The target was sporulation protein YqfC from Eubacteriales.

Target sequence: MKKKKLQEVKSTVSEMFDLPKEITLNMPKMNLIGNSQMMVENHRGIIEYTPDLIRVNSTTGVIRVRGNQLNLRNIAADDIMINGDIKSIEFI

Starting antibody Fv, with each chain numbered sequentially: VH: QVQLVQSGGGVVQPGRSLKLSCLASGYTFTQYSMNWVKQRPGRGLEWIGRIVPLIGYTHYNQDFKDRFTISRDKSKNTLYLQMNSLRPEDTAVYYCARSRGSYYFDWGQGTLVTVSS VL: DIQMTQSPSTLSASVGDRVTITCKASENIYDYLSWYQQKPGKAPKLLIYGADSLETGVPSRFSGSGSGTDFTLTISSLQPDDFATYYCGQDYSVDATFGQGTKVEVK

Folding the sequences together gives this model.
């Protein structure tokens, strides 16, 4: 009873902000520091990694990063940092 | 000149393990993804998995993830495939391959693994 | 997984013939399609990348076309060295997959 009612309240609050909770919590989050660093949170796998091209899977599609001297650092299990001279970011 | 030189194959009994090696030279090992590909005799190509050598990130074909592990040694420029609990259907040639962009442009010579009693 | 279906599975041809091999993806892979040639006892060799780009050192009689889900490899005038098995492959998705192969053999 109380456990079910609490879950209903949480669901109602999410609908008030017009944002599906499951989608918002699972979406990739990208943070840029200039054109030299890009944090990608909640990725779904690294497809391609070269010095000039990185492709990363996500729930919203493939994120393609082009640049020069690109490299990766792990931040967490599903979080990476892309470093280098970033020229473009595409969603395909 | 890029070279991928493979070793570690042979004839083994079912239930045993093998570790395959792929020695890379002629390029910066940590700057490209590496892959393992299986080919059964007279059959097509089957992708096993990928590794990003710089950070050790791996992703596997679900059919292999329970028994096969991809790893590398950055100081030796060497890619590995650890194969456990081998079955007769694992009898195949195993290739290491370097990917660039979206394609596999450098292949090792292949390593034969035969699993038979 | 994205399924790659090649046609035909086997093709008999003569030297000088125009050979066409098709590859269909089960979903849009854009131009993330490559073609490989393999001869018995040898590793695969890259022919075409990005659906239509010829790899260095590959004869110009080889060409690729297509995008999205439908792709074609064409050999304009088959040579004796071209009897081999051909594979398409995609790595648009995180799970790379190959077609089942097309064997081109002497008629």
């Amino acid at each position: 009873m109380k456990k079910k009612k609490l879950q209903e309240v949480k669901s109602t609050v999410s609908e008030m902000f017009d944002l599906p909770k499951e989608i918002t919590l699972n979406m990739p989050k990208m943070n840029l520091i200039g054109n030299s660093q890009m944090m990608v949170e909640n990725h779904r796998g690294i497809i391609e990694y070269t010095p000039d091209l990185i492709r990363v899977n996500s729930t919203t599609g493939v994120i393609r990063v082009r640049g020069n001297q690109l490299n990766l650092r792990n931040i967490a299990a599903d979080d990476i940092m892309i470093n280098g001279d970033i020229k473009s970011i595409e969603f395909i | 000149q890029v070279q991928l030189v493979q070793s570690g194959g042979g004839v083994v009994q079912p239930g045993r393990s093998l570790k395959l090696s792929c020695l890379a030279s002629g390029y910066t090992f940590t700057q490209y993804s590496m892959n393992w590909v299986k080919q059964r005799p007279g059959r097509g190509l089957e992708w096993i998995g990928r590794i990003v050598p710089l950070i050790g990130y791996t992703h596997y074909n679900q059919d292999f993830k329970d028994r096969f592990t991809i790893s590398r040694d950055k100081s030796k420029n060497t890619l590995y495939l650890q194969m456990n609990s081998l079955r007769p259907e694992d009898t195949a040639v195993y290739y290491c391959a370097r990917s660039r962009g979206s394609y596999y442009f450098d292949w090792g010579q292949g390593t034969l693994v035969t699993v038979s009693s | 997984d994205i399924q790659m279906t090649q046609s035909p599975s086997t093709l008999s041809a003569s030297v000088g013939d125009r050979v066409t091999i098709t590859c269909k993806a089960s979903e849009n892979i854009y131009d993330y399609l490559s073609w490989y040639q393999q001869k018995p006892g040898k590793a695969p060799k890259l022919l075409i990348y990005g659906a239509d780009s010829l790899e260095t050192g590959v004869p110009s009689r080889f060409s690729g076309s297509g995008s999205g889900t439908d792709f074609t490899l064409t050999i304009s005038s088959l040579q004796p060295d071209d009897f081999a098995t051909y594979y398409c492959g995609q790595d648009y998705s995180v799970d790379a997959t190959f077609g089942q192969g097309t064997k081109v053999e002497v008629k």

All structures and effects described here come from computational prediction rather than measurement, and may not reflect real binding.

The first round made one change to the binder, heavy Y103A, and the predicted outcome was an improvement in binding. Neither tyrosine nor alanine held a steady target contact at this CDR-H3 position, so the contacts did not explain the gain. This design became the current lead.

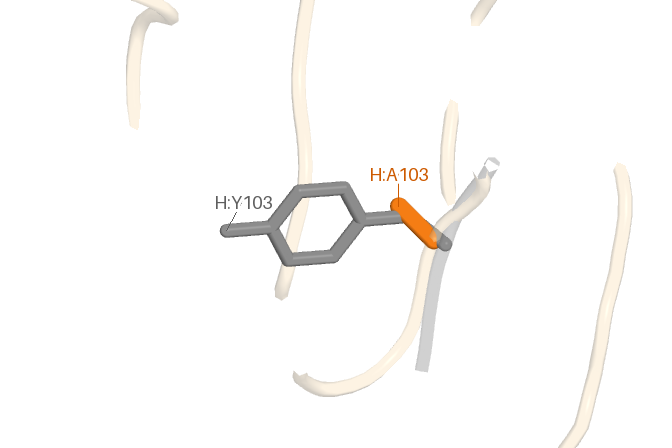
Heavy Y103A, with the old side chain gray and the new one orange; target residues, blue in the close-ups, are too distant to appear here. These views use one predicted model apiece and draw its polar contacts as dashes; the discussion ignores those that don't recur across predictions.

The bottom line on heavy L54F+Y57G was far poorer predicted binding. In CDR-H2, L54 had rested against target Y49 and L72, while Y57 covered target G45 and I46 and hydrogen-bonded to the I46 backbone. The variant could not be placed reliably on the target. Crowding by phenylalanine or loss of the tyrosine could have been responsible, and both mutations were dropped.

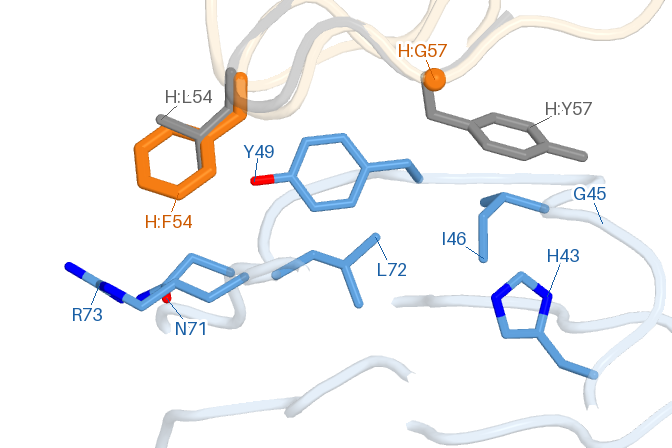
Heavy L54F+Y57G with target G45, I46, Y49 and L72.

According to the model, light S93M+V94Q decreased binding. In CDR-L3, methionine reached target G61 and V62 and formed a backbone hydrogen bond to target N57, where serine had only grazed target I47. Glutamine, however, gave up valine's contacts with target G45 and I47, and heavy R50 lost its bond to the target I46 backbone. The new contacts apparently did not repay those losses, and the lead stood.

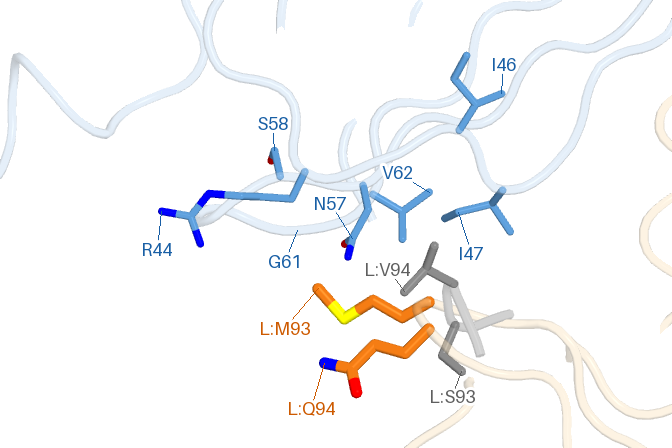
Light S93M+V94Q with target I47, N57, G61 and V62.

The next change was light D91P, and the computed result was essentially no change in binding. Proline gave up aspartate's salt bridge with target R55 but retained the backbone hydrogen bond to it. The charge pair therefore seemed dispensable, although the lead kept aspartate.

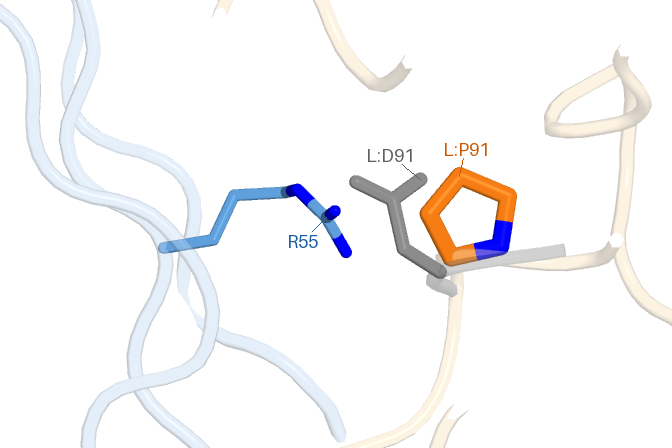
Light D91P with target R55.

For heavy V52L, the verdict was poorer predicted binding. Leucine touched target I46 and Y49 just as valine had, but the backbone hydrogen bonds from heavy T30 and S33 to target Y49 disappeared. One extra carbon probably pushed CDR-H1 away from the target strand, so valine stayed.

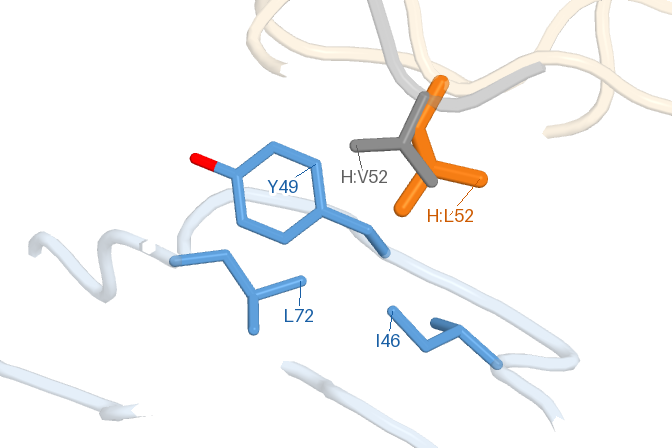
Heavy V52L with target I46, Y49 and L72.

In the model, heavy S33D sharply decreased binding. Serine's backbone had paired with that of target Y49, whereas the aspartate variant had no trustworthy bound structure. A larger, charged group may have been hard to accommodate so near the strand and the acidic target E48. It was discarded.

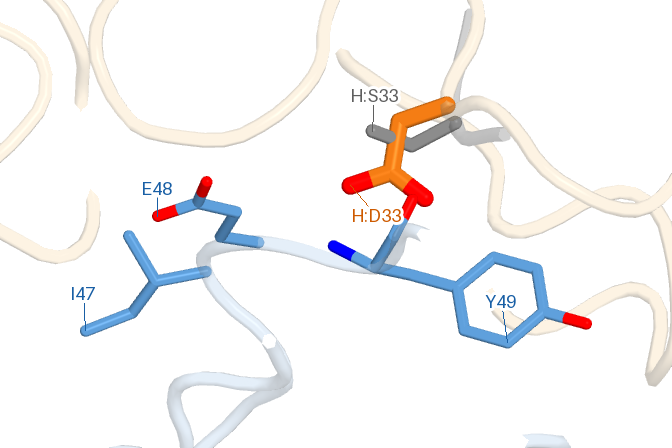
Heavy S33D laid onto the earlier design's pose, with target I47, E48 and Y49.

Heavy R50G+Y57A came next, and the predicted outcome was a decline in binding. R50 had lain against target I47 and hydrogen-bonded to the target backbone at I46 and I47. Glycine kept none of this, and alanine only brushed the I46 that tyrosine had gripped. The binder shifted, gaining some contacts through heavy S33 and I55 but losing others. The two long side chains probably anchored this loop, though their shares could not be separated, and both were retained.

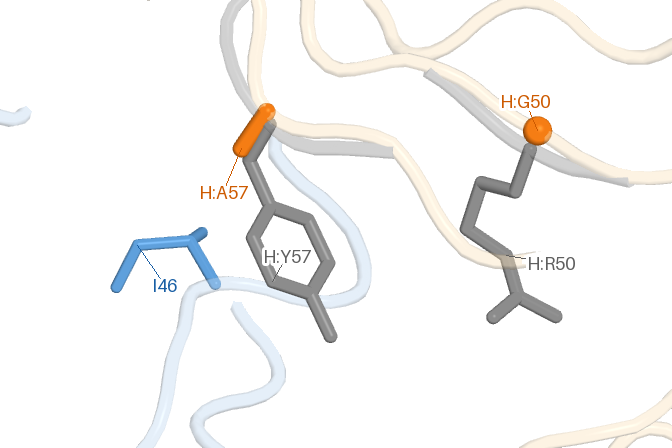
Heavy R50G+Y57A with target I46, the old binder laid onto the new pose.

The upshot of heavy L54I was that predicted binding was about the same. Isoleucine kept the contact with target Y49 and lost the one with target L72. Either aliphatic shape seemed adequate against the aromatic ring, and the lead was unchanged.

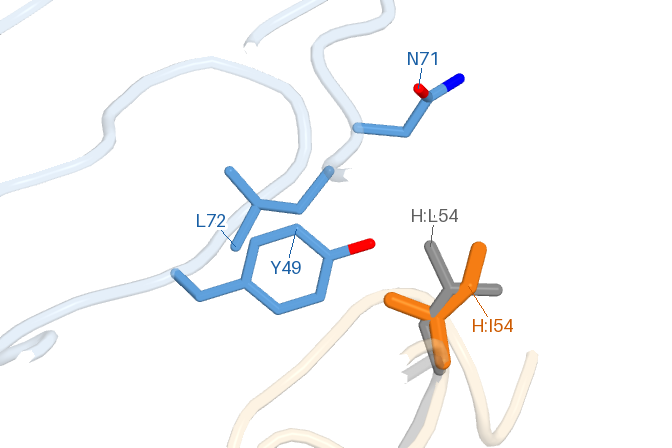
Heavy L54I with target Y49, N71 and L72.

According to the prediction, heavy S99Q+G101N increased binding. In CDR-H3, S99 had only skimmed target T50, but the longer glutamine hydrogen-bonded to the target I47 backbone and leaned on target E48. N101 preserved glycine's backbone bond to E48. Heavy S33 also engaged target Y49 more fully, although heavy T30 lost its bond there and light D91 now sat near the like-charged E48. Glutamine's reach was a plausible explanation, but neither mutation was tested alone. Both entered the current lead.

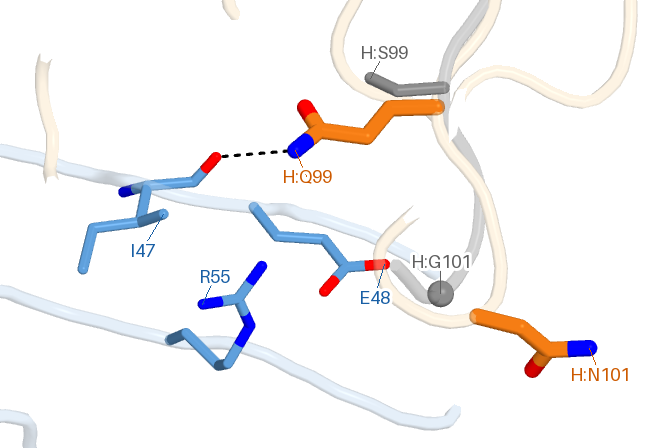
Heavy S99Q+G101N with target I47, E48 and R55.

The binder then received heavy S102A, with no appreciable change in predicted binding. Alanine lost the hydroxyl's hydrogen bonds to target E48 and R55 while keeping the backbone bond to E48. Such polar contacts may barely repay the cost of displacing water. Serine remained in the lead.

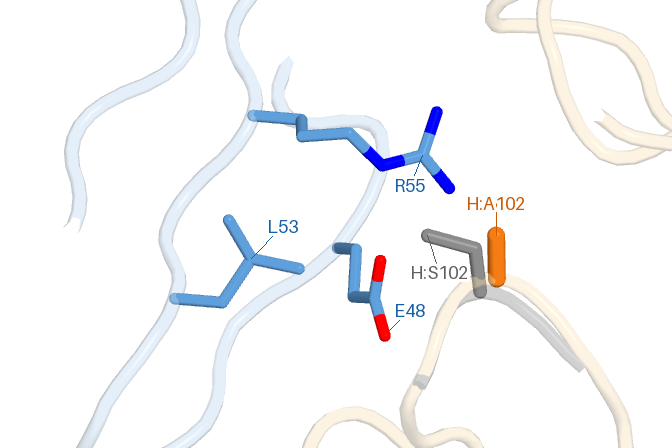
Heavy S102A with target E48, L53 and R55.

The bottom line on heavy I55Y was weaker modelled binding. Tyrosine kept isoleucine's contact with target L72 and added target R73, but neighboring heavy L54 came off target Y49. The bulky ring may have displaced CDR-H2 from a more useful contact, and it was not adopted.

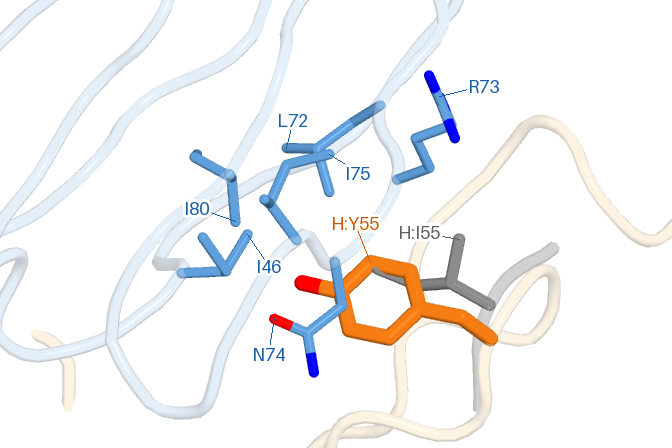
Heavy I55Y with target L72, R73 and N74.

The model indicated that heavy V52A + light S93N greatly decreased binding. Alanine only grazed target I46, Y49 and L72, where valine had sat firmly against the first two. Heavy L54 also left target Y49, and heavy Y57 lost its bond to the target I46 backbone. Asparagine, like serine, scarcely reached target I47. An underfilled hydrophobic site was the likelier cause, though the pairing left this unproven. Neither mutation was kept.

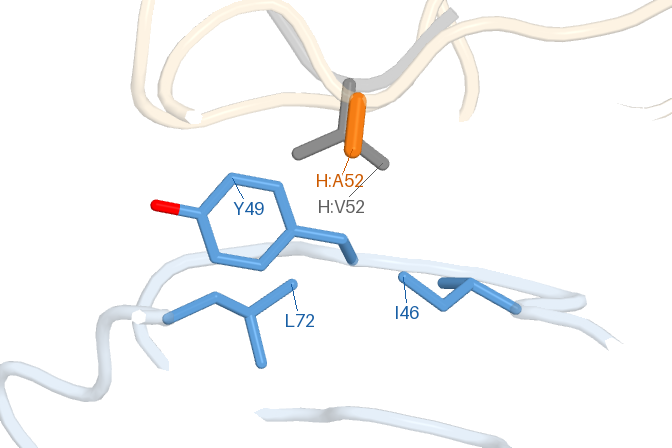
Heavy V52A with target I46, Y49 and L72.

Another round introduced heavy Q31Y+V52L, and the computed outcome was a decline in binding. Tyrosine met target P51 as glutamine had, and leucine still met target I46 and Y49, so the contacts offered no explanation. Heavy V52L had already been unfavorable alone, which made it the natural suspect. The lead stood.

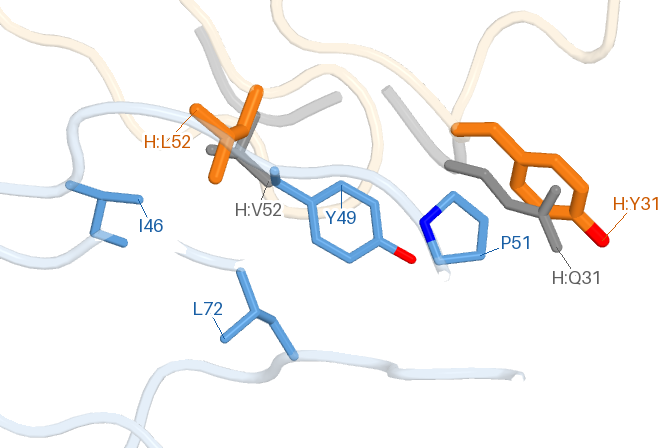
Heavy Q31Y+V52L with target I46, Y49 and P51.

For light Y32Q+D91W, the verdict was that predicted binding was largely unaffected. In CDR-L1, glutamine stayed against target I92 and hydrogen-bonded to target R55, but lost tyrosine's bond to target R64. Tryptophan kept the backbone bond to R55 while removing both the salt bridge and the like-charge approach to target E48. Gains and losses may have cancelled, and the pair was not carried forward.

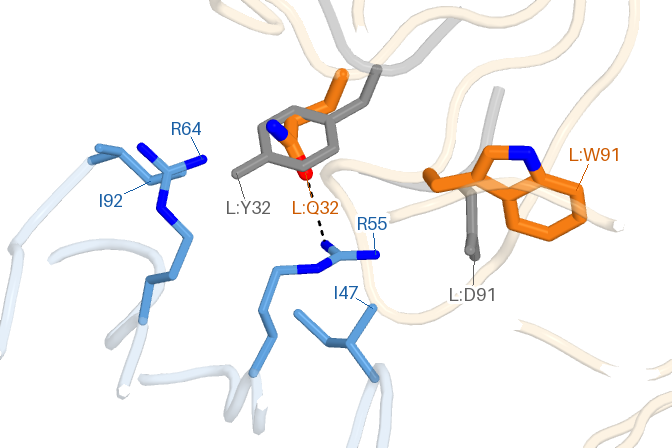
Light Y32Q+D91W with target R55, R64 and I92.

According to the model, heavy A103E decreased binding. Glutamate, like alanine, had no lasting contact with the target. Since alanine had now outperformed two larger residues, an indirect effect on the shape of CDR-H3 was conceivable, but the contacts could not confirm it. Alanine stayed.

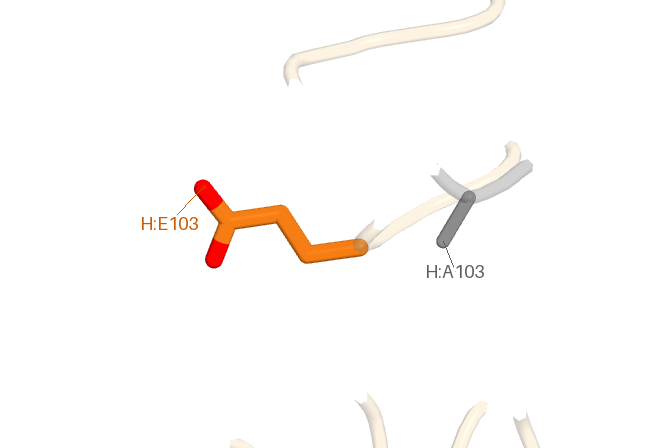
Heavy A103E, with no target residue near enough to be drawn.

The next change was light Y92R, and the predicted outcome was an improvement in binding. Arginine retained tyrosine's contacts with target V62 and I92 and its hydrogen bond to the I92 backbone. The backbone bond to target R55 was lost, but light Y32 gained a bond to the target I92 backbone. Because I92 ends the target chain, a positive charge may have suited its terminal carboxylate. This became the current lead.

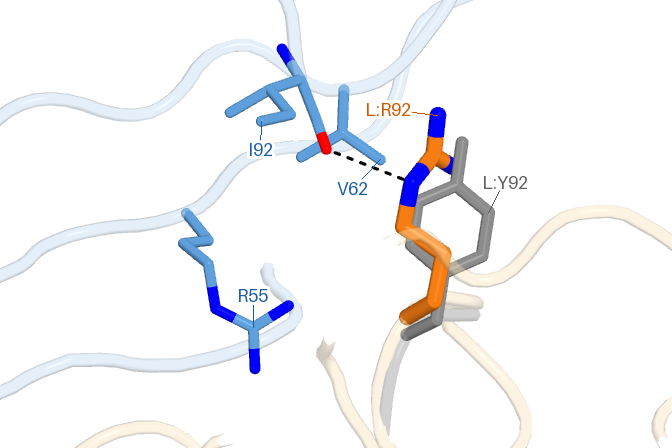
Light Y92R with target R55, V62 and I92.

The upshot of heavy S33L was far poorer predicted binding. Leucine touched target E48 and Y49 but lost both the backbone and side-chain hydrogen bonds that serine had made to Y49. Heavy R50 also lost its hold on target I46 and I47. Together with the aspartate result, this suggested that the site had room only for a small residue, and serine was retained.

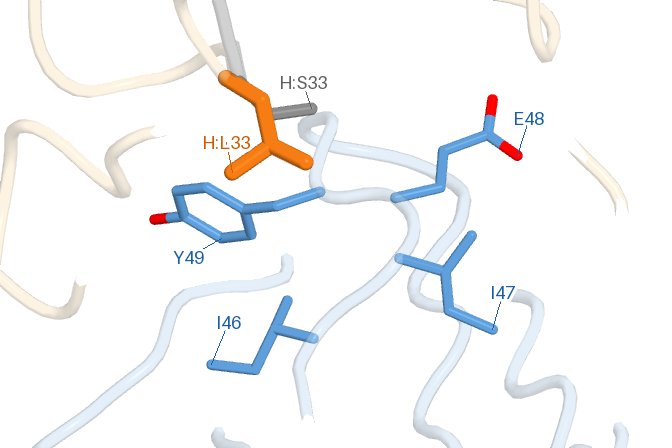
Heavy S33L with target I46, I47, E48 and Y49.

With heavy Q31N, the model left binding about where it had been. The shorter amide still lay against target P51, suggesting that this contact did not depend on exact length. The lead kept glutamine.

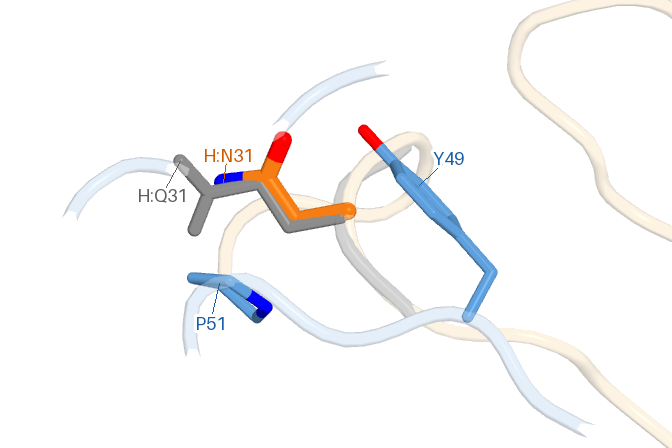
Heavy Q31N with target Y49 and P51.

The best design overall carried heavy Y103A+S99Q+G101N and light Y92R. It had a confidently modelled interface and was predicted to bind far better than the starting antibody.

Final sequence: VH: QVQLVQSGGGVVQPGRSLKLSCLASGYTFTQYSMNWVKQRPGRGLEWIGRIVPLIGYTHYNQDFKDRFTISRDKSKNTLYLQMNSLRPEDTAVYYCARQRNSAYFDWGQGTLVTVSS VL: DIQMTQSPSTLSASVGDRVTITCKASENIYDYLSWYQQKPGKAPKLLIYGADSLETGVPSRFSGSGSGTDFTLTISSLQPDDFATYYCGQDRSVDATFGQGTKVEVK

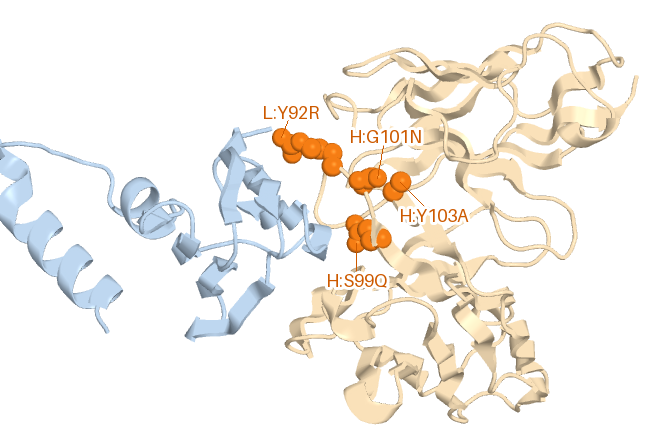
The final complex, with the target pale blue, the binder pale orange and side chains that differ from the start as orange spheres.

The predictions favored a binder that fitted closely along target G45 to Y49 and hydrogen-bonded to its backbone. That meant a small serine at heavy 33, the long arginine and tyrosine at heavy 50 and 57, and the glutamine and asparagine pair at heavy 99 and 101. The hydrophobic surface of target I46, Y49 and L72 was best met by valine at heavy 52, leucine or isoleucine at heavy 54, and isoleucine at heavy 55. Light V94 covered target G45 and I47, arginine at light 92 suited the target's chain end, and alanine was preferred at heavy 103 despite making no steady contact.

The side-chain bonds from light D91 and heavy S102 to target R55 appeared optional. The changes to avoid, by these predictions, were added bulk at heavy 33, 52 or 55, acidic residues at heavy 33 or 103, and probably the trimming of heavy 50, 52 or 57, which was only tried in pairs of mutations. New contacts tended not to help when they cost the existing fit along the target strand.